# Mutating a helical minibinder against HisH

The target was HisH, a subunit of imidazole glycerol phosphate synthase.

Target sequence: MIAIIDYGMGNIRSVEQALKYIGAAYIVTSDKEEIFRSDGVILPGVGAFPKAMDILEEKDLVRVLQEIGRSRKPLLGICLGMQLLFEKSEELQDCNGLSLLPGVIRKLKVPYKIPHMGWNELKKEGEIALWNGVEDGSFVYYVHSYYADCPNEIVYGISDYGVKVPGFVAKGNIYGAQFHPEKSGDIGMQMLKNFKGVVETWKSSQLSI

Starting binder sequence: HLSPEEKARLAEELIRQFIERAREIEENAKGKSKSEVQDELQELYDETIEAMMKYGLSRKFYRRLNKLFFKLKQ

Structure prediction before any mutation:
Amino acid sequence: MIAIIDYGMGNIRSVEQALKYIGAAYIVTSDKEEIFRSDGVILPGVGAFPKAMDILEEKDLVRVLQEIGRSRKPLLGICLGMQLLFEKSEELQDCNGLSLLPGVIRKLKVPYKIPHMGWNELKKEGEIALWNGVEDGSFVYYVHSYYADCPNEIVYGISDYGVKVPGFVAKGNIYGAQFHPEKSGDIGMQMLKNFKGVVETWKSSQLSI
Amino acid sequence: HLSPEEKARLAEELIRQFIERAREIEENAKGKSKSEVQDELQELYDETIEAMMKYGLSRKFYRRLNKLFFKLKQ
């Protein structure tokens, strides 16, 4: 069971359709108990970082998501949801994030149009489970004005948009995609299927008490 | 189901059409902001990439199209 966090700032419908397409059991929820009973968590999001953090605090989800990160349950942040995983953001004003990943969210300063929007090449770095069946240089769909300034050791996918854009990050059980896998065609579906596999592996490890 | 030869021919045609339509967008730019022209070019680029994906074309053609598109974004 994968919990999709519904805090009112997500593209939930596209994520639901993607999970349904790959045959993943899911629930759309903001309820603490449903999230803790789940086997994996997706944090989606679009819009402004400070507003999202305000809503997460109002719903008492900041502590819930931080506890999920410590529990070793698989957690995937998508787009804004990835950015929320970091220590802080410069968007609008300095704002603390969930502090599950090291780094700061900064505005793109590039000679190209902002936002970085559309299909772009993703170059793989290192090996992770989400890369199963994903060819290097696959194209993924971006729409973002801010990016993660973070350590290279958590970066597993890079796109070029005048700067090195960390397109995919991972540390332990925590994963982040700056692009939208739910909008990235067959390659995006394969990445979500691989995340489902990570969730199933973690679930199985919990049953062997 | 397309042969490798048919895929290559389709890819060259898609790139040729991209170049032609991109030139038309630029020629019709009078009275449009730089941002409006870039939005039109972005839509054309994404449409062309999606067509290449639909027919399973080689990633070398995606990269070729991507390089052309980044030159136009200046």

The site on HisH combined strands carrying W119, N120, E121, S138 and F139 with loops carrying Y112, K113, M117, E135, D136 and Y161. The 74-residue binder met it with two helices. Helix 2 ran from target K113 past M117 to W119, while helix 3 ran from target E135 across F139 to Y112 and Y161. Every residue numbered above 100 belongs to the target.

All structures and binding outcomes here were computed, and none was measured. Each variant was made from the parent sequence, meaning the best design up to that point, and compared with it.

## 1. Y62M

Binder Y62, on helix 3, rested against target F139. With methionine in its place, predicted affinity rose sharply, and the variant became the parent sequence.

M62 still touched F139, and two hydrogen bonds appeared nearby, from binder R59 to the backbone of target D136 and from binder N66 to target N120. A slimmer, flexible side chain may have let the helix settle more closely while still covering the aromatic ring.

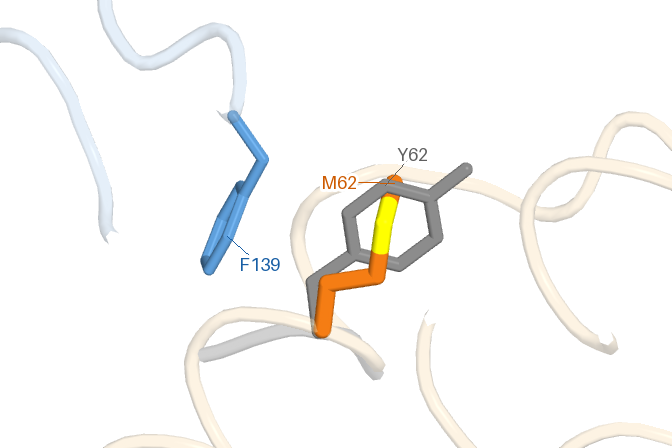
Y62M beside target F139, with the old side chain in gray, the new one in orange and the target in blue. In every panel, a dashed line is a polar contact in that particular model; the text goes by what most predictions agree on, which may be fewer bonds.

## 2. R63Y

Next along helix 3, binder R63 formed a salt bridge with target E121. Changing it to tyrosine lowered predicted affinity, so arginine stayed.

The tyrosine still lay against E121 but had no positive charge to pair with the carboxylate. Losing that pairing was the likely cost.

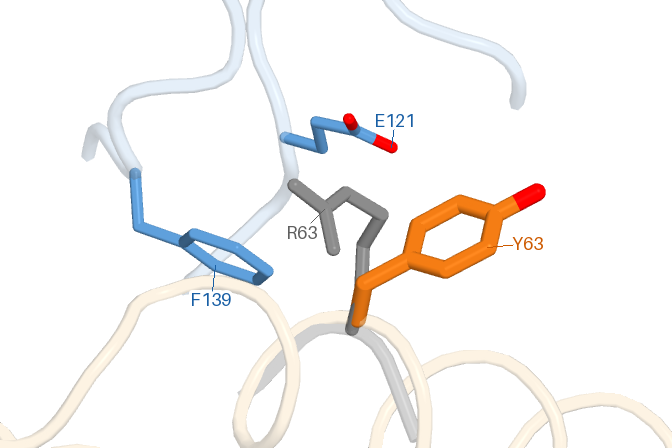
R63Y with target E121 and F139.

## 3. F70V

Binder F70, farther along helix 3, sat against target Y112 and Y161. Predicted affinity fell when it became valine, and the mutation was dropped.

V70 reached only Y112. Binder N66 also lost its hydrogen bond to target N120, and binder K73 its contact with Y112. Valine was probably too short to fill the space a phenyl ring had occupied.

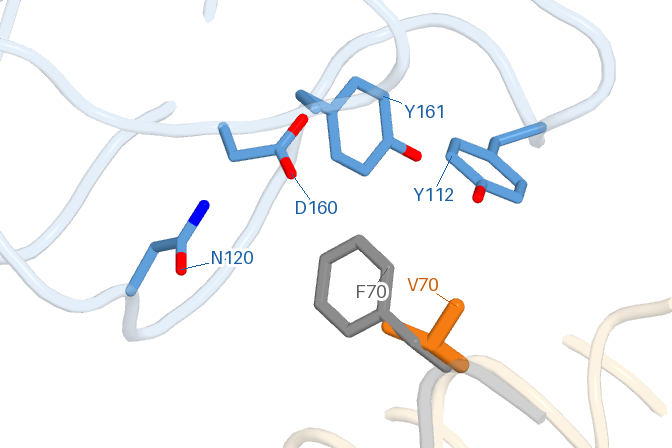
F70V among target Y112, N120, D160 and Y161.

## 4. M53F

In the parent sequence, binder M53 on helix 2 touched both target W119 and F139. Phenylalanine here brought a large fall in predicted affinity and was not kept.

F53 contacted W119 alone. A rigid ring presumably could not follow the contour of two aromatic residues as a flexible methionine could, even though both side chains are hydrophobic.

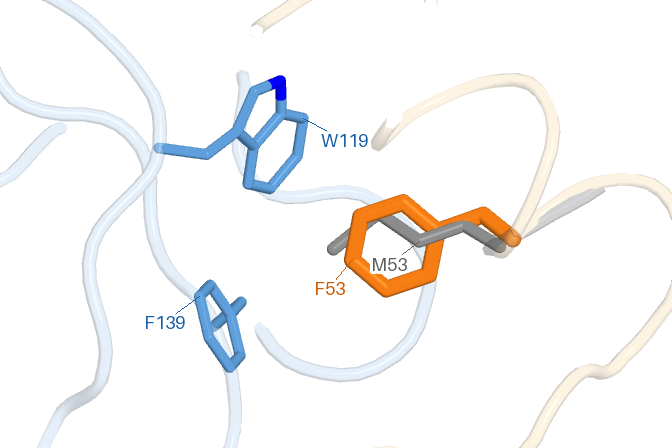
M53F next to target W119 and F139.

## 5. S58A

Binder S58 lay in the loop before helix 3 and had no consistent contact with the target. On mutation to alanine, predicted affinity fell steeply, so serine remained.

The interface shifted at a distance. Binder S35 lost a hydrogen bond to target K113, while binder Y45 lost its packing against target W119 and binder D46 its bond to that residue's backbone. Binder R59 gained a hydrogen bond to target S138, and binder K73 a contact with K113. Serine often caps the start of a helix, so S58 may have helped position the helices, though the contacts do not establish this.

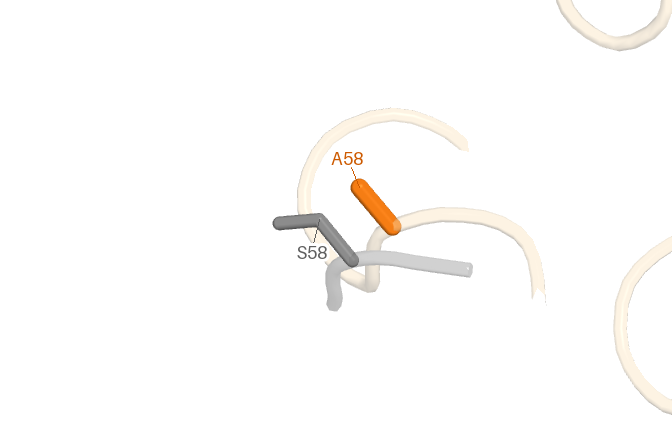
S58A, with no target residue near enough to be drawn.

## 6. K73I

Near the end of helix 3, binder K73 leaned on target Y112 and Y161 and hydrogen-bonded to the latter. Isoleucine raised predicted affinity and joined M62 in the parent sequence.

I73 touched only Y112, while binder Q38 gained a hydrogen bond to the backbone of target K113. A compact nonpolar group may have suited the tyrosine ring better than lysine, whose charge is costly to shield from water.

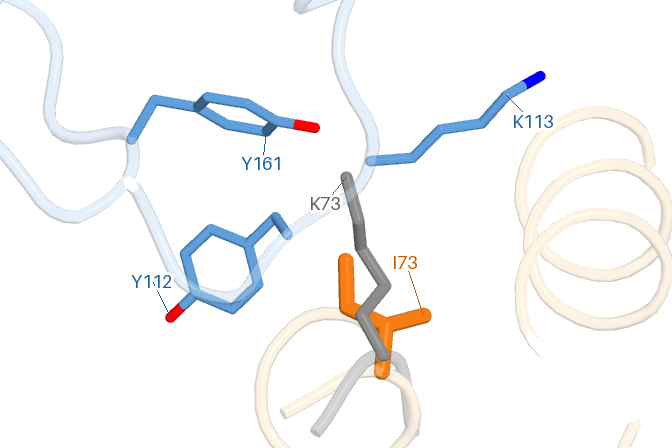
K73I with target Y112, K113 and Y161.

## 7. M53A

This variant replaced binder M53, which spanned target W119 and F139, with alanine. Predicted affinity went down, and the parent sequence kept methionine.

A53 made no lasting contact with the target. Taken with the phenylalanine variant, this suggested that the position needed both reach and adaptable shape to cover the two rings.

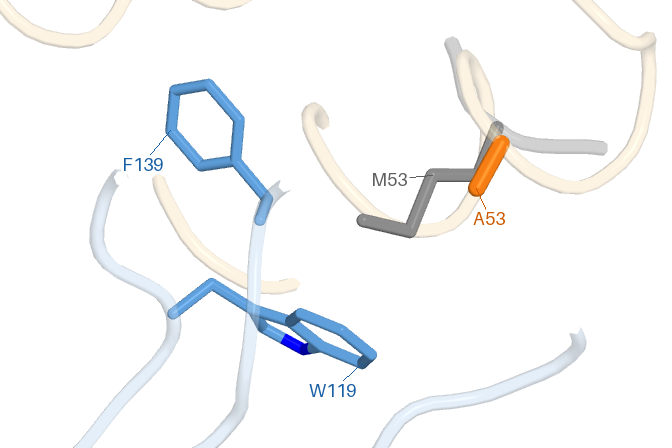
M53A alongside target W119 and F139.

## 8. Q42D

Binder Q42, on helix 2, hydrogen-bonded to the backbone of target M117. The aspartate variant showed a fall in predicted affinity and was set aside.

D42 formed a salt bridge with target K113 in place of the backbone bond. Aspartate is shorter than glutamine and lacks its hydrogen-bond donor. The new charge pair may have added little because binder D39 already paired with that lysine.

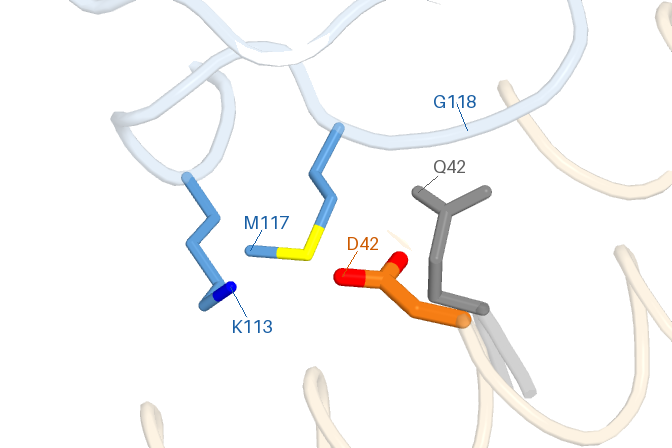
Q42D near target K113, M117 and G118.

## 9. D46L

One turn along helix 2, binder D46 lay against target W119 and hydrogen-bonded to its backbone. Predicted affinity dropped heavily with leucine, which was not carried forward.

L46 only grazed target G118 and Y141. Elsewhere, binder Q38 and D39 each lost a contact with target K113, and binder Y45 its packing on W119, although binder Q42, N66 and Q74 gained contacts. A leucine side chain cannot hydrogen-bond, so the mutation probably removed an anchor that held helix 2 against the strand.

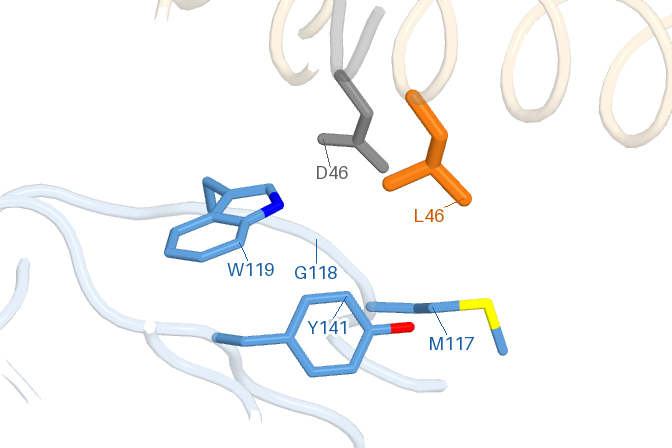
D46L with target M117, G118, W119 and Y141.

## 10. R59L

At the start of helix 3, binder R59 made a salt bridge with target E135 and a hydrogen bond to the backbone of target D136. When it became leucine, predicted affinity rose, and the mutation entered the parent sequence.

L59 gave up both polar interactions and nestled against target E135 and S138. Exposed salt bridges compete with water and restrict a long side chain's motion, so simple packing may have been the better trade here. The contacts alone did not explain why this arginine was dispensable when R63 seemed useful.

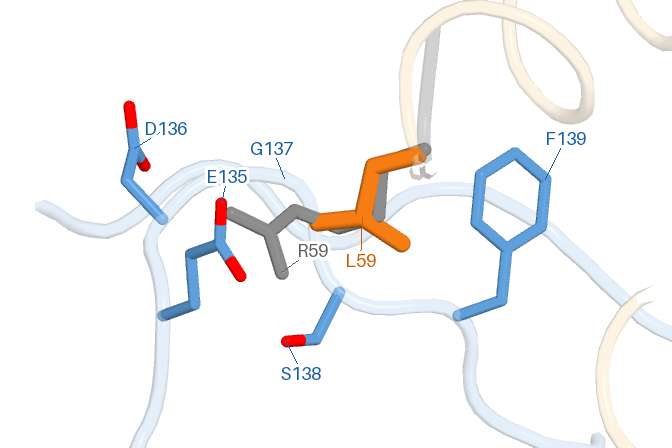
R59L beside the target stretch from E135 to F139.

## 11. M62I

Binder M62, in contact with target F139, was changed to isoleucine. The result was a fall in predicted affinity, leaving methionine in place.

I62 still met F139, but the hydrogen bond between binder N66 and target N120 disappeared. Isoleucine branches right beside the backbone, and that bulk may have disturbed the local fit of helix 3.

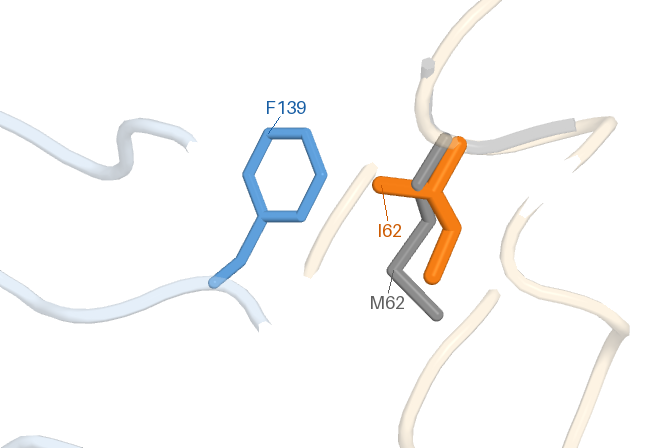
M62I against target F139.

## 12. M62L

Leucine was then placed at the same binder position, where M62 faced target F139. Predicted affinity was essentially unchanged, and the parent sequence retained methionine.

L62 kept the F139 contact without the loss seen with isoleucine. Leucine branches one carbon farther out, so the position appeared to prefer a medium-sized aliphatic side chain that is narrow near the backbone.

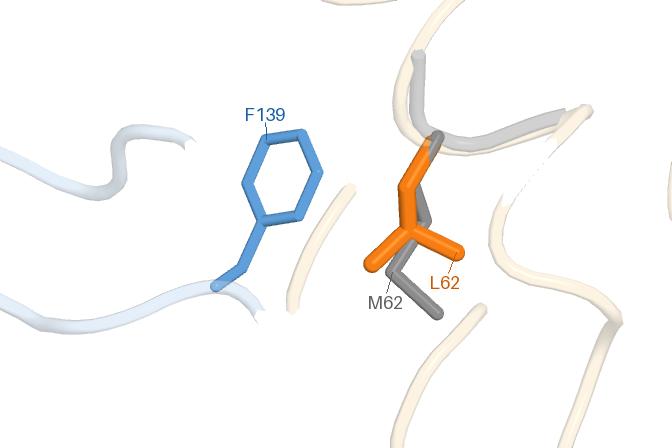
M62L against target F139.

## 13. Q74D

The binder's C-terminal residue, Q74, only brushed target Y112. With aspartate there, predicted affinity held about level, and the mutation was not adopted.

D74 made the same glancing contact. This residue was probably too peripheral for its charge or length to matter much.

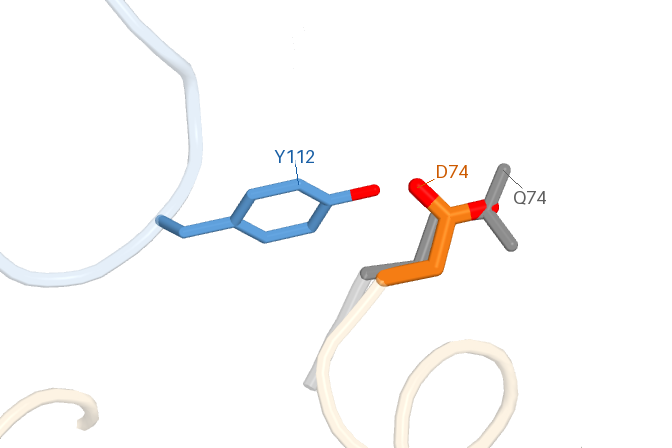
Q74D near target Y112.

## 14. F70Q

In the parent sequence at this stage, binder F70 contacted target Y112, N120 and Y161. Glutamine sent predicted affinity down sharply, so phenylalanine stayed.

Q70 traded that packing for a hydrogen bond to the backbone of target D160, and binder Q74 came to rest on Y112. As with valine, the likely problem was the loss of a broad nonpolar face against the two tyrosines.

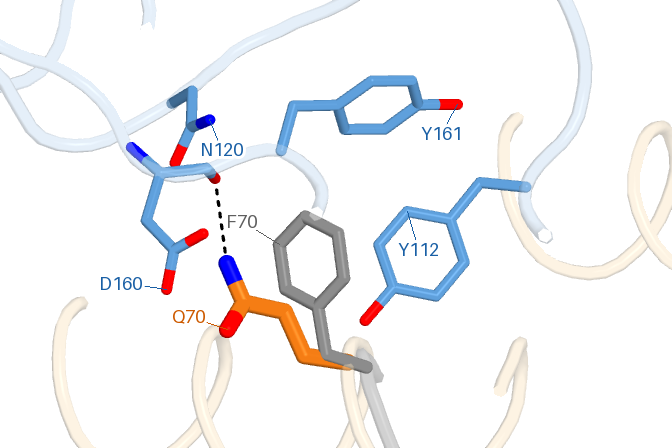
F70Q among target Y112, N120, D160 and Y161.

## 15. D46E

Binder D46, bonded to the backbone of target W119, was lengthened by one carbon to glutamate. Predicted affinity fell, and aspartate was retained.

E46 lost the bond and only skimmed target M117, G118, W119 and Y141. Binder Q38 and D39 again each lost a contact with target K113. The penalty was smaller than with leucine, but charge alone seemed insufficient: the carboxylate apparently had to sit at aspartate's distance from the helix.

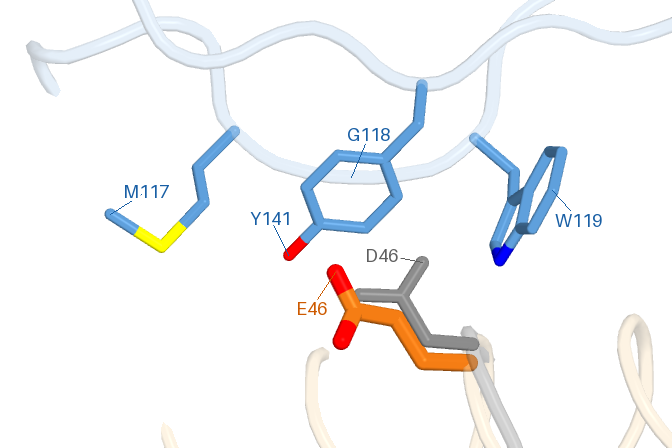
D46E with target M117, G118, W119 and Y141.

## The best design

The best design carried R59L/Y62M/K73I. Its predicted affinity was far above that of the start, and its interface was modelled with confidence.

Final binder sequence: HLSPEEKARLAEELIRQFIERAREIEENAKGKSKSEVQDELQELYDETIEAMMKYGLSLKFMRRLNKLFFKLIQ

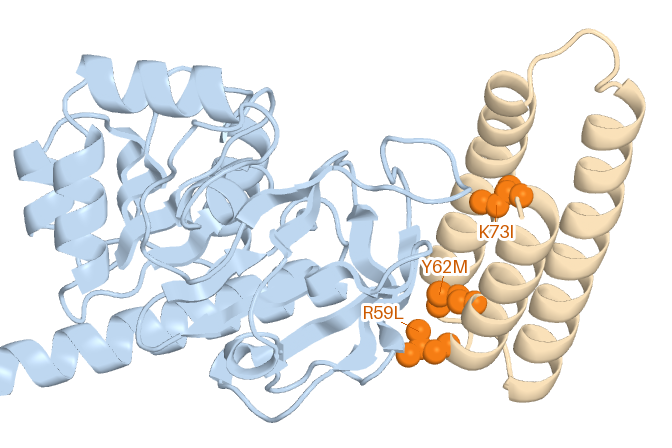
The final complex, with the target in pale blue, the binder in pale orange and the side chains changed by R59L/Y62M/K73I as orange spheres.

## What HisH wants from a binder

The predictions favored close-fitting nonpolar cover for two aromatic patches. At target W119 and F139, that meant methionine at binder position 53 and methionine or leucine at 62, alongside binder Y45, I49 and E50, which were never varied. At target Y112 and Y161, it meant phenylalanine at binder position 70, with isoleucine at 73 beside Y112. Leucine was preferred to arginine at binder position 59.

The favored polar contacts were precisely placed: binder Q42 and D46 bonded to the target backbone at M117 and W119, and binder R63 paired with target E121. Binder S58 was also worth keeping, despite having no stable target contact.

The predictions argued against a ring or a very small side chain at binder position 53, tyrosine or isoleucine at 62, and a small or polar residue at 70. They also disfavored giving up either backbone hydrogen bond, even for a residue that kept the charge or offered a new salt bridge.